Target, a bacterial heavy metal sensor histidine kinase: MKTLLIEWQRLLDENKKTCPRCSSTEQEVEKAAASLARELKPFEIHVKLVKRAIKSETFRKDALQSNKIVIAGKTLEEWLGAETGQSACCEVCGDVECRTVEYAYQSHETIPSDLIVKAGLFAAAQVFSMKLPQVQRESPIKILTKKC

Starting antibody Fv: VH: EVQLQQSGPELVQPGASVKISCKTSGYDFIYYTIHWVKQSHGKSLEWIGGILMLQNITSYKQSFKDKATLTVDKSSSTAYMELNSLTSEDSAVYYCATLASSYWGQGTLVTVSA VL: DILLTQSPAILSVSPGERVSFSCRASQSVSTRLHWFQQRINGSPRLLIEYASSLASGIPSRFSGSGSGTDFTLTINSVESEDIADYYCQQSEGQPVTFGSGTKLEIK

Computed backbone of the complex, before any changes:
Amino acid sequence: MKTLLIEWQRLLDENKKTCPRCSSTEQEVEKAAASLARELKPFEIHVKLVKRAIKSETFRKDALQSNKIVIAGKTLEEWLGAETGQSACCEVCGDVECRTVEYAYQSHETIPSDLIVKAGLFAAAQVFSMKLPQVQRESPIKILTKKC
Amino acid sequence: EVQLQQSGPELVQPGASVKISCKTSGYDFIYYTIHWVKQSHGKSLEWIGGILMLQNITSYKQSFKDKATLTVDKSSSTAYMELNSLTSEDSAVYYCATLASSYWGQGTLVTVSA
Amino acid sequence: DILLTQSPAILSVSPGERVSFSCRASQSVSTRLHWFQQRINGSPRLLIEYASSLASGIPSRFSGSGSGTDFTLTINSVESEDIADYYCQQSEGQPVTFGSGTKLEIK
């Protein structure tokens, strides 16, 4: 059975609560997993979503571990040719900056389901290919900053 | 965003073939799957098959495996479905679509005249 | 293949009435049942996915319920723009299949 594994992790406080961007992203990742499951069913690919909590110590060492999506072993950003950025977080996270996804000259605090679906479909194609070269995925992101 | 524009109506003779195009617009075309759906007599919808565009991977409903062929031209951002050995039972409207994102082409009427 | 049976074939109602569409599956499809609207000469339009989740841009007067084999689409207060054919579609089994449709008419 072919399985596309989607892992999403975020900081949870002692009350099992997370910041607004992560709460909104939870809805988006659930929607994306459902959409991918429906798109990929005719290709006999099962989609599995795993949600993980990270602890405060992990977050303090690297705030960018929160709101991180990994698909088939690679980050969302790697699949899309996007960048990982950061922006001011909520009170739950303290004074640190939290993860954003920088894609197509837009900054996303809440990771939209459309981006997750795009990355998932690309990852699913690689699962079938077994030979998909990473360098063959030319994206606009290689045209850094004001070059476009 | 993805927009799906299909080729125009076809009037063909039995035994002929037809190739329907589905031009997508949007810079992310290669990340989408395209599915094809038949609608006979304006009532029934039937899934024909789908293509995972990036790797040219196809899946077909068993009854259409010898009837339909799905291809992609990545340079023109266009998916194609070819229907062969047409009979009157193939007269229908054919749609291309993204199932989960719910983008549908406008449909292509194929009429197989006796 | 999983057969989806829609009933009735035709619903005829007055504006403002509540209507319900039935879809029954020949075997369990869990919650993997979706609803589409198709206006005359139009393409199908997704209304409800996964039995009860309203699709983006769809008015709140549409709702869905059910699981397993019995599913219902409801329009709380029918408007004239709702004149269309309505189809259910399942994605639990391969191949995906559609119901035969229910036509909504406004009196």

The site is mostly helical. One stretch presents the charged Arg38, Glu39 and Lys41 beside Pro42 and Phe43. The other runs from Lys118 to Ser129 and offers the nonpolar Leu121, Phe122, Ala125 and Phe128. The antibody's heavy chain (HC) reaches both stretches, and its light chain (LC) meets the first.

Binder residues carry an HC or LC prefix, and unprefixed residues belong to the target. Numbering is sequential along each chain. All structures and outcomes here are computed, and none is measured. Each design is built on, and compared with, the best so far, called the reference.

Design 1 adds HC Asp28Pro, which should make binding weaker. This CDR-H1 aspartate forms a salt bridge with Lys118. The variant cannot be placed reliably, but proline has no charge to offer the lysine and may also distort the loop.

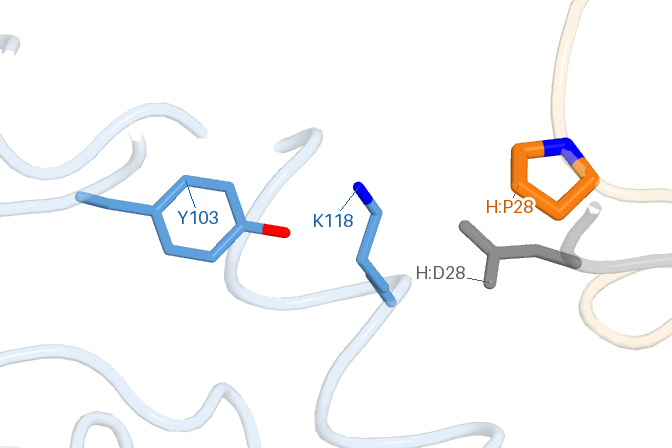
HC Asp28Pro near Tyr103 and Lys118, with the old side chain gray, the new one orange and target residues blue. Here and below, any dashes link polar atoms that lie close in one sampled model; the text counts only contacts that most of the models share.

In design 2, HC Thr33Trp + HC Leu54Met + HC Ala100Pro gives a far poorer predicted binder than the reference. HC Thr33 and the backbone of HC Ala100 both hydrogen-bond to Glu39, while HC Leu54 rests against Phe122 and Ala125. No dependable pose emerges. Tryptophan may crowd the site and proline lacks a backbone NH, but neither effect is isolated.

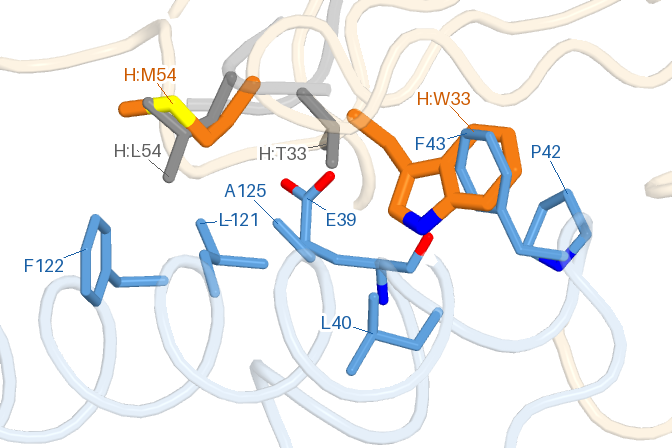
HC Thr33Trp and HC Leu54Met, overlaid on the reference pose near Glu39, Phe43 and Phe122.

Design 3, HC Tyr27Phe + LC Gln89Ser, is computed to be far worse. HC Tyr27 has no steady contact, whereas LC Gln89 in CDR-L3 hydrogen-bonds to Arg38. Serine may be too short to keep that bond, although the new contacts are uncertain.

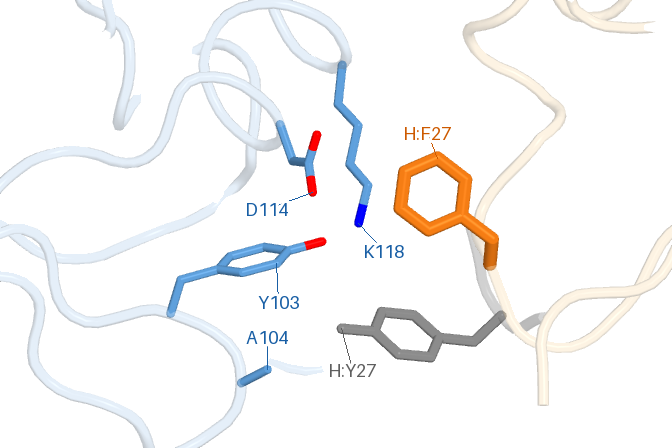
HC Tyr27Phe, overlaid on the reference pose near Tyr103, Asp114 and Lys118.

Design 4 adds HC Leu52Asn + HC Ser101Thr + LC Gln94Leu, which should weaken binding greatly. In the reference, HC Leu52 lies against Phe43, HC Ser101 grazes Glu39 and LC Gln94 meets Pro42. A polar amide beside Phe43 is a plausible cost, but without a trustworthy pose this remains a guess.

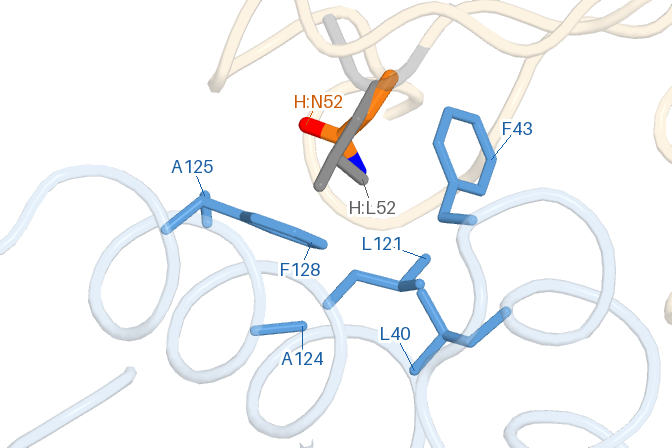
HC Leu52Asn, overlaid on the reference pose among Leu40, Phe43, Leu121 and Ala125.

In design 5, HC Tyr31Arg + HC Ser59Gly makes a much poorer predicted binder. HC Tyr31 covers Lys118 and Phe122, and HC Ser59 touches Phe43 and hydrogen-bonds to the Pro42 backbone. The variant's placement is unresolved. Arginine might repel Lys118, and glycine gives up the hydroxyl.

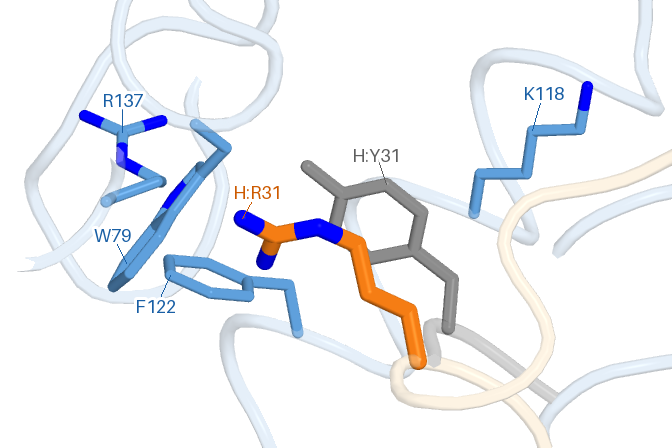
HC Tyr31Arg, overlaid on the reference pose near Lys118, Phe122 and Arg137.

Design 6, HC Leu54Phe + HC Ala100Ser + LC Tyr50Leu, is predicted to be worse. The swaps affect HC Leu54 against Phe122 and Ala125, HC Ala100 against Ser35, Arg38 and Glu39, and LC Tyr50, which hydrogen-bonds to the Ala34 backbone. A leucine side chain cannot make that bond, but no clear pose shows which change matters.

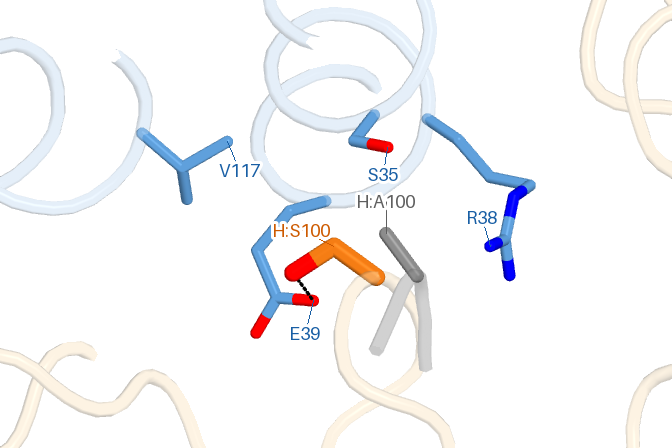
HC Ala100Ser beside Ser35, Arg38 and Glu39.

Design 7 adds HC Tyr31Phe + HC Ile57Arg, which should make binding much weaker. The first swap keeps the ring that meets Lys118 and Phe122, while the second puts a charge where isoleucine touches Phe128. The charge looks the harsher change, though the complex cannot be modelled with confidence.

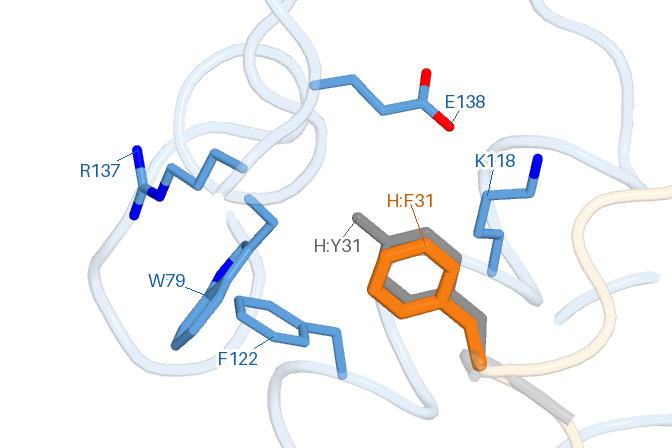
HC Tyr31Phe near Trp79, Lys118 and Phe122.

In design 8, LC Gln94Arg gives a poorer predicted binder than the reference. This CDR-L3 glutamine sits against Pro42, and the arginine variant finds no reliable pose. A long, positive side chain may be unwelcome so near Lys41.

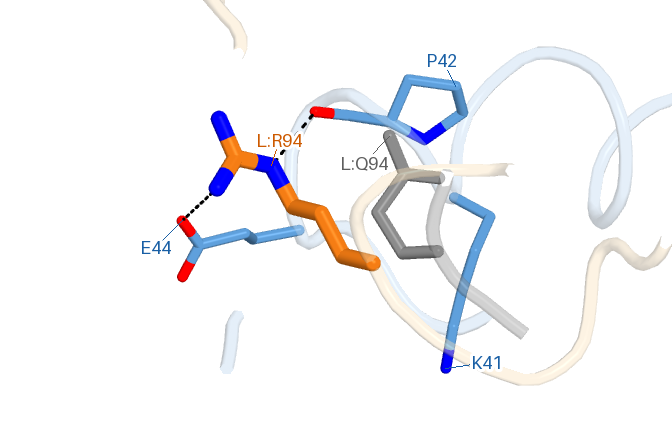
LC Gln94Arg beside Lys41, Pro42 and Glu44.

Design 9, LC Gln94Val, is computed to be better and becomes the reference. The contact moves from Pro42 to Lys41, whose hydrocarbon stem may suit a compact nonpolar neighbour. Elsewhere, HC Thr33 settles against Glu39 and HC Leu99 gains a backbone hydrogen bond to Arg38, while HC His35 loses its bond to Glu39.

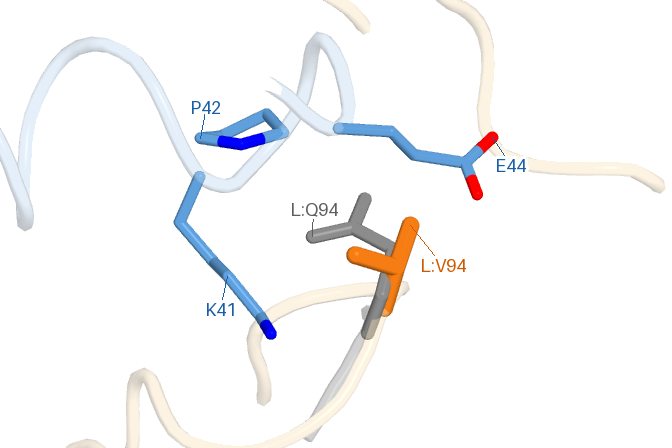
LC Gln94Val beside Lys41, Pro42 and Glu44.

Design 10 adds HC Tyr31Phe + HC Tyr32Met + HC Thr33Val, which should tighten binding, and all three CDR-H1 swaps are carried forward. HC Phe31 stays on Lys118 and Phe122, while HC Met32 gives up the tyrosine's contact with Leu121. HC Val33 still touches Glu39 and Phe43 but lacks threonine's hydrogen bond to Glu39. HC His35 regains its own, perhaps compensating. The gain belongs to the set as a whole.

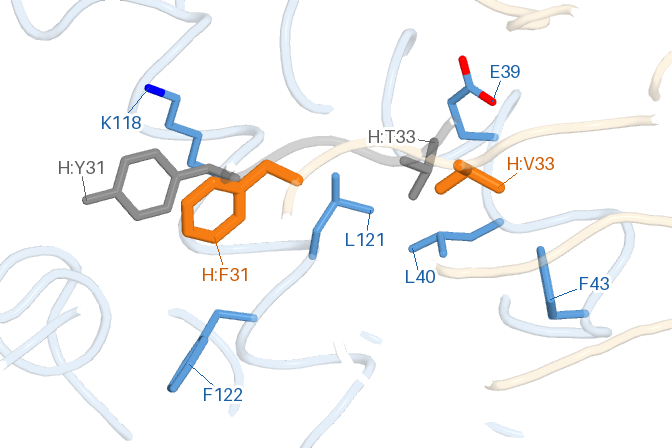
HC Thr33Val and HC Tyr31Phe with Glu39, Phe43, Lys118 and Phe122.

In design 11, HC Gln55Asn + HC Ile57Arg + LC Val94Pro makes a poorer predicted binder. HC Asn55 keeps Ala125 but loses Arg137, HC Arg57 keeps Phe43 but loses Ala125 and Ser129, and LC Pro94 keeps Lys41 but loses Glu44. The hydrogen bond from LC His34 to Arg38 also disappears. Any of these losses could contribute.

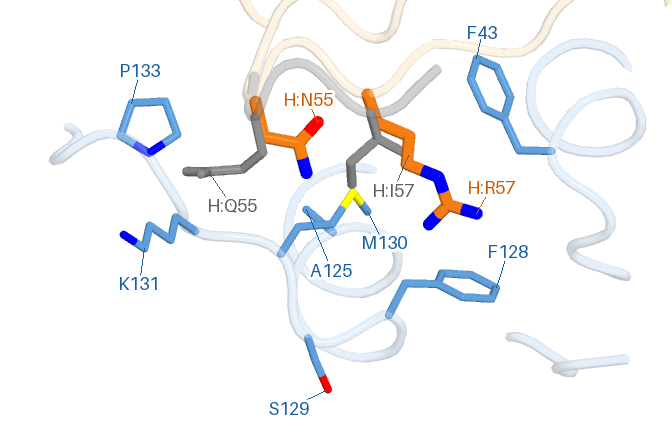
HC Ile57Arg and HC Gln55Asn near Phe43, Ala125, Phe128 and Ser129.

Design 12, HC Tyr27Leu + HC Leu99Ile, is predicted to be about equivalent, so the reference stands. HC Leu27 drops the contact that tyrosine now makes with Lys118. In CDR-H3, HC Ile99 keeps the backbone bond to Glu39 and trades the one to Arg38 for packing. HC Ile57 also leaves Phe43. Together these changes appear tolerable.

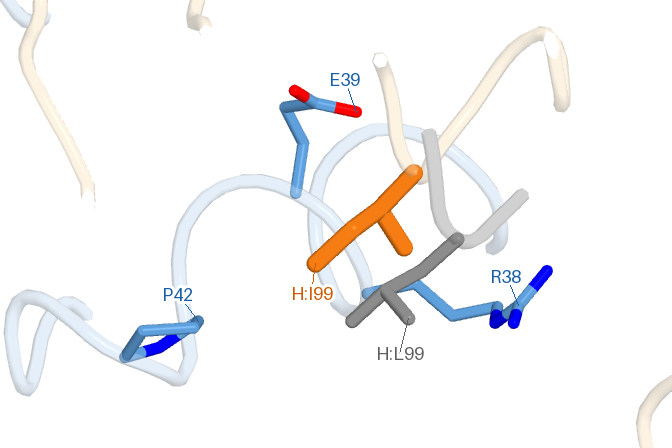
HC Leu99Ile beside Arg38, Glu39 and Pro42.

Design 13 adds HC Gln55Asn alone, which should leave binding about the same, and it is not kept. The shorter amide loses Arg137 but hydrogen-bonds to Ser129 and the Ala125 backbone, while HC Ile57 slips off Ala125. New hydrogen bonds need not bring a net gain, since they often replace bonds to water.

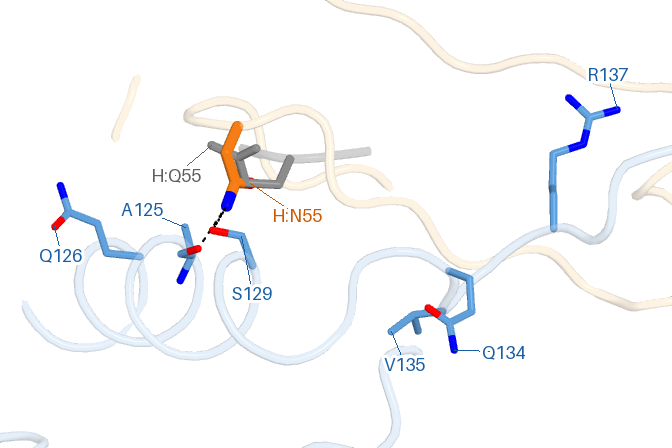
HC Gln55Asn near Ala125, Ser129 and Arg137.

In design 14, HC Ile57Arg alone gives a poorer predicted binder than the reference. Arginine again holds Phe43 and lets go of Ala125 and Ser129. Pro42 gains contact with HC Ser59 and loses it with HC His35. This largely nonpolar patch seems to prefer isoleucine, which may partly explain designs 7 and 11.

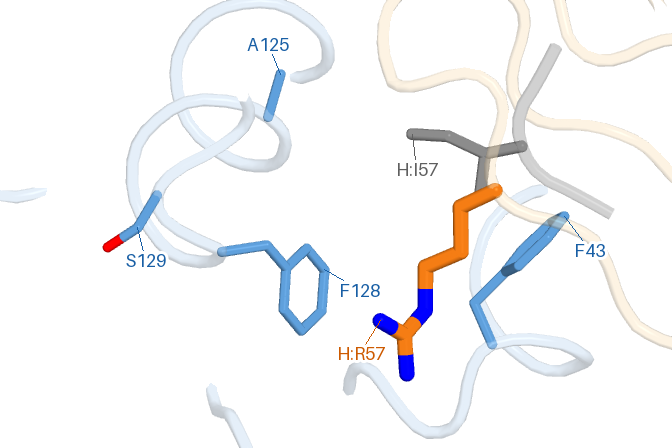
HC Ile57Arg among Phe43, Ala125, Phe128 and Ser129.

Design 15, LC Val94Tyr, is computed to be worse. Tyrosine retains Glu44 but exchanges Lys41 for Pro42, the original glutamine's partner. Valine thus outranks glutamine, arginine and tyrosine, suggesting that a small nonpolar side chain fits best here.

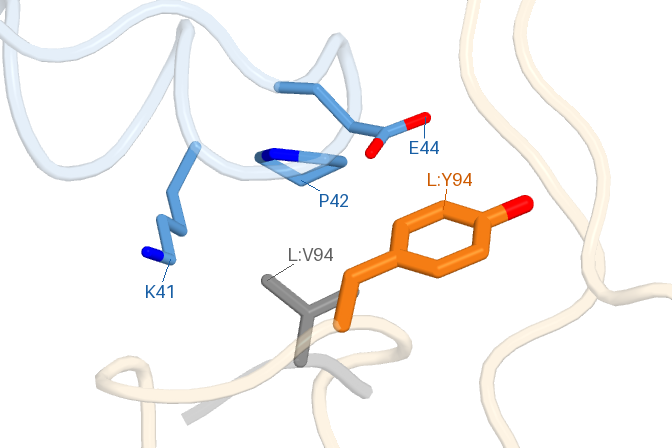
LC Val94Tyr beside Lys41, Pro42 and Glu44.

Design 16 adds HC Phe31Gly + HC Leu54Pro, which should make binding far tighter, and both swaps are kept. HC Gly31 only brushes Lys118, Leu121 and Phe122, where the ring had pressed on Lys118 and Phe122. HC Pro54 keeps Phe122 but loses Ala125 and Arg137. Meanwhile HC Ile30 reaches Phe122, and HC His35 gains Phe43 and a bond to the Glu39 backbone, although HC Ile57 leaves Phe43. Less bulk may let CDR-H1 and CDR-H2 seat better, but neither swap is tested alone.

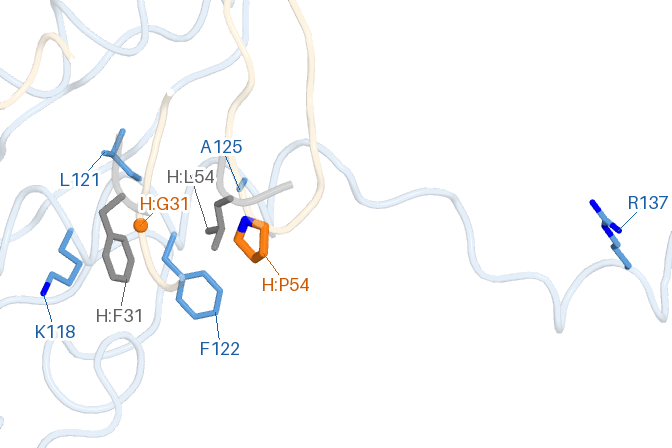
HC Leu54Pro and HC Phe31Gly with Lys118, Leu121, Phe122 and Ala125.

The overall best is design 16, with a confidently modelled interface and far better predicted binding than the start. It carries HC Tyr31Gly + HC Tyr32Met + HC Thr33Val + HC Leu54Pro + LC Gln94Val.

Its sequence: VH: EVQLQQSGPELVQPGASVKISCKTSGYDFIGMVIHWVKQSHGKSLEWIGGILMPQNITSYKQSFKDKATLTVDKSSSTAYMELNSLTSEDSAVYYCATLASSYWGQGTLVTVSA VL: DILLTQSPAILSVSPGERVSFSCRASQSVSTRLHWFQQRINGSPRLLIEYASSLASGIPSRFSGSGSGTDFTLTINSVESEDIADYYCQQSEGVPVTFGSGTKLEIK

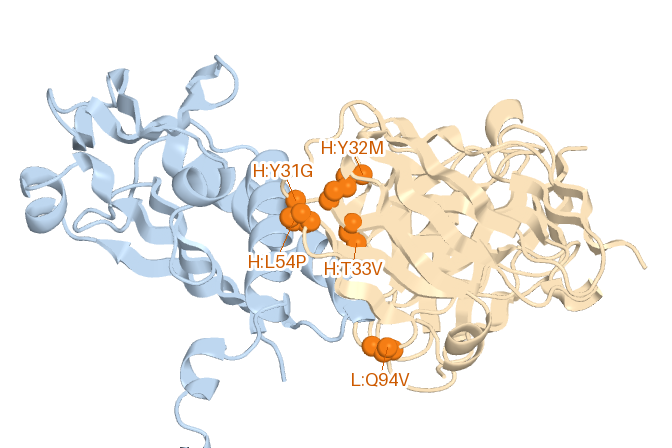
The final complex, with the target pale blue, the binder pale orange and side chains that differ from the start as orange spheres.

The predictions favor a binder that gives the target's charges polar partners. HC Asp28 pairs with Lys118. HC His35 and the backbone of HC Leu99 and HC Ala100 hold Glu39, while LC His34, LC Glu49 and LC Gln89 surround Arg38. On the nonpolar surface formed by Phe43, Leu121, Phe122 and Ala125, the favored design uses aliphatic side chains: HC Ile30, HC Val33, HC Leu52 and HC Ile57. Compact residues are favored nearby, with LC Val94 against Lys41, and HC Gly31 and HC Pro54 as a pair. HC position 55 accepts either amide.

The clearest things to avoid are proline at HC 28, arginine at HC 57, and arginine or tyrosine at LC 94. More tentatively, because the evidence comes from combined swaps, the predictions also discourage crowding Glu39, placing a polar residue at HC 52, and removing the hydrogen-bonding side chains of HC Ser59, LC Tyr50 or LC Gln89.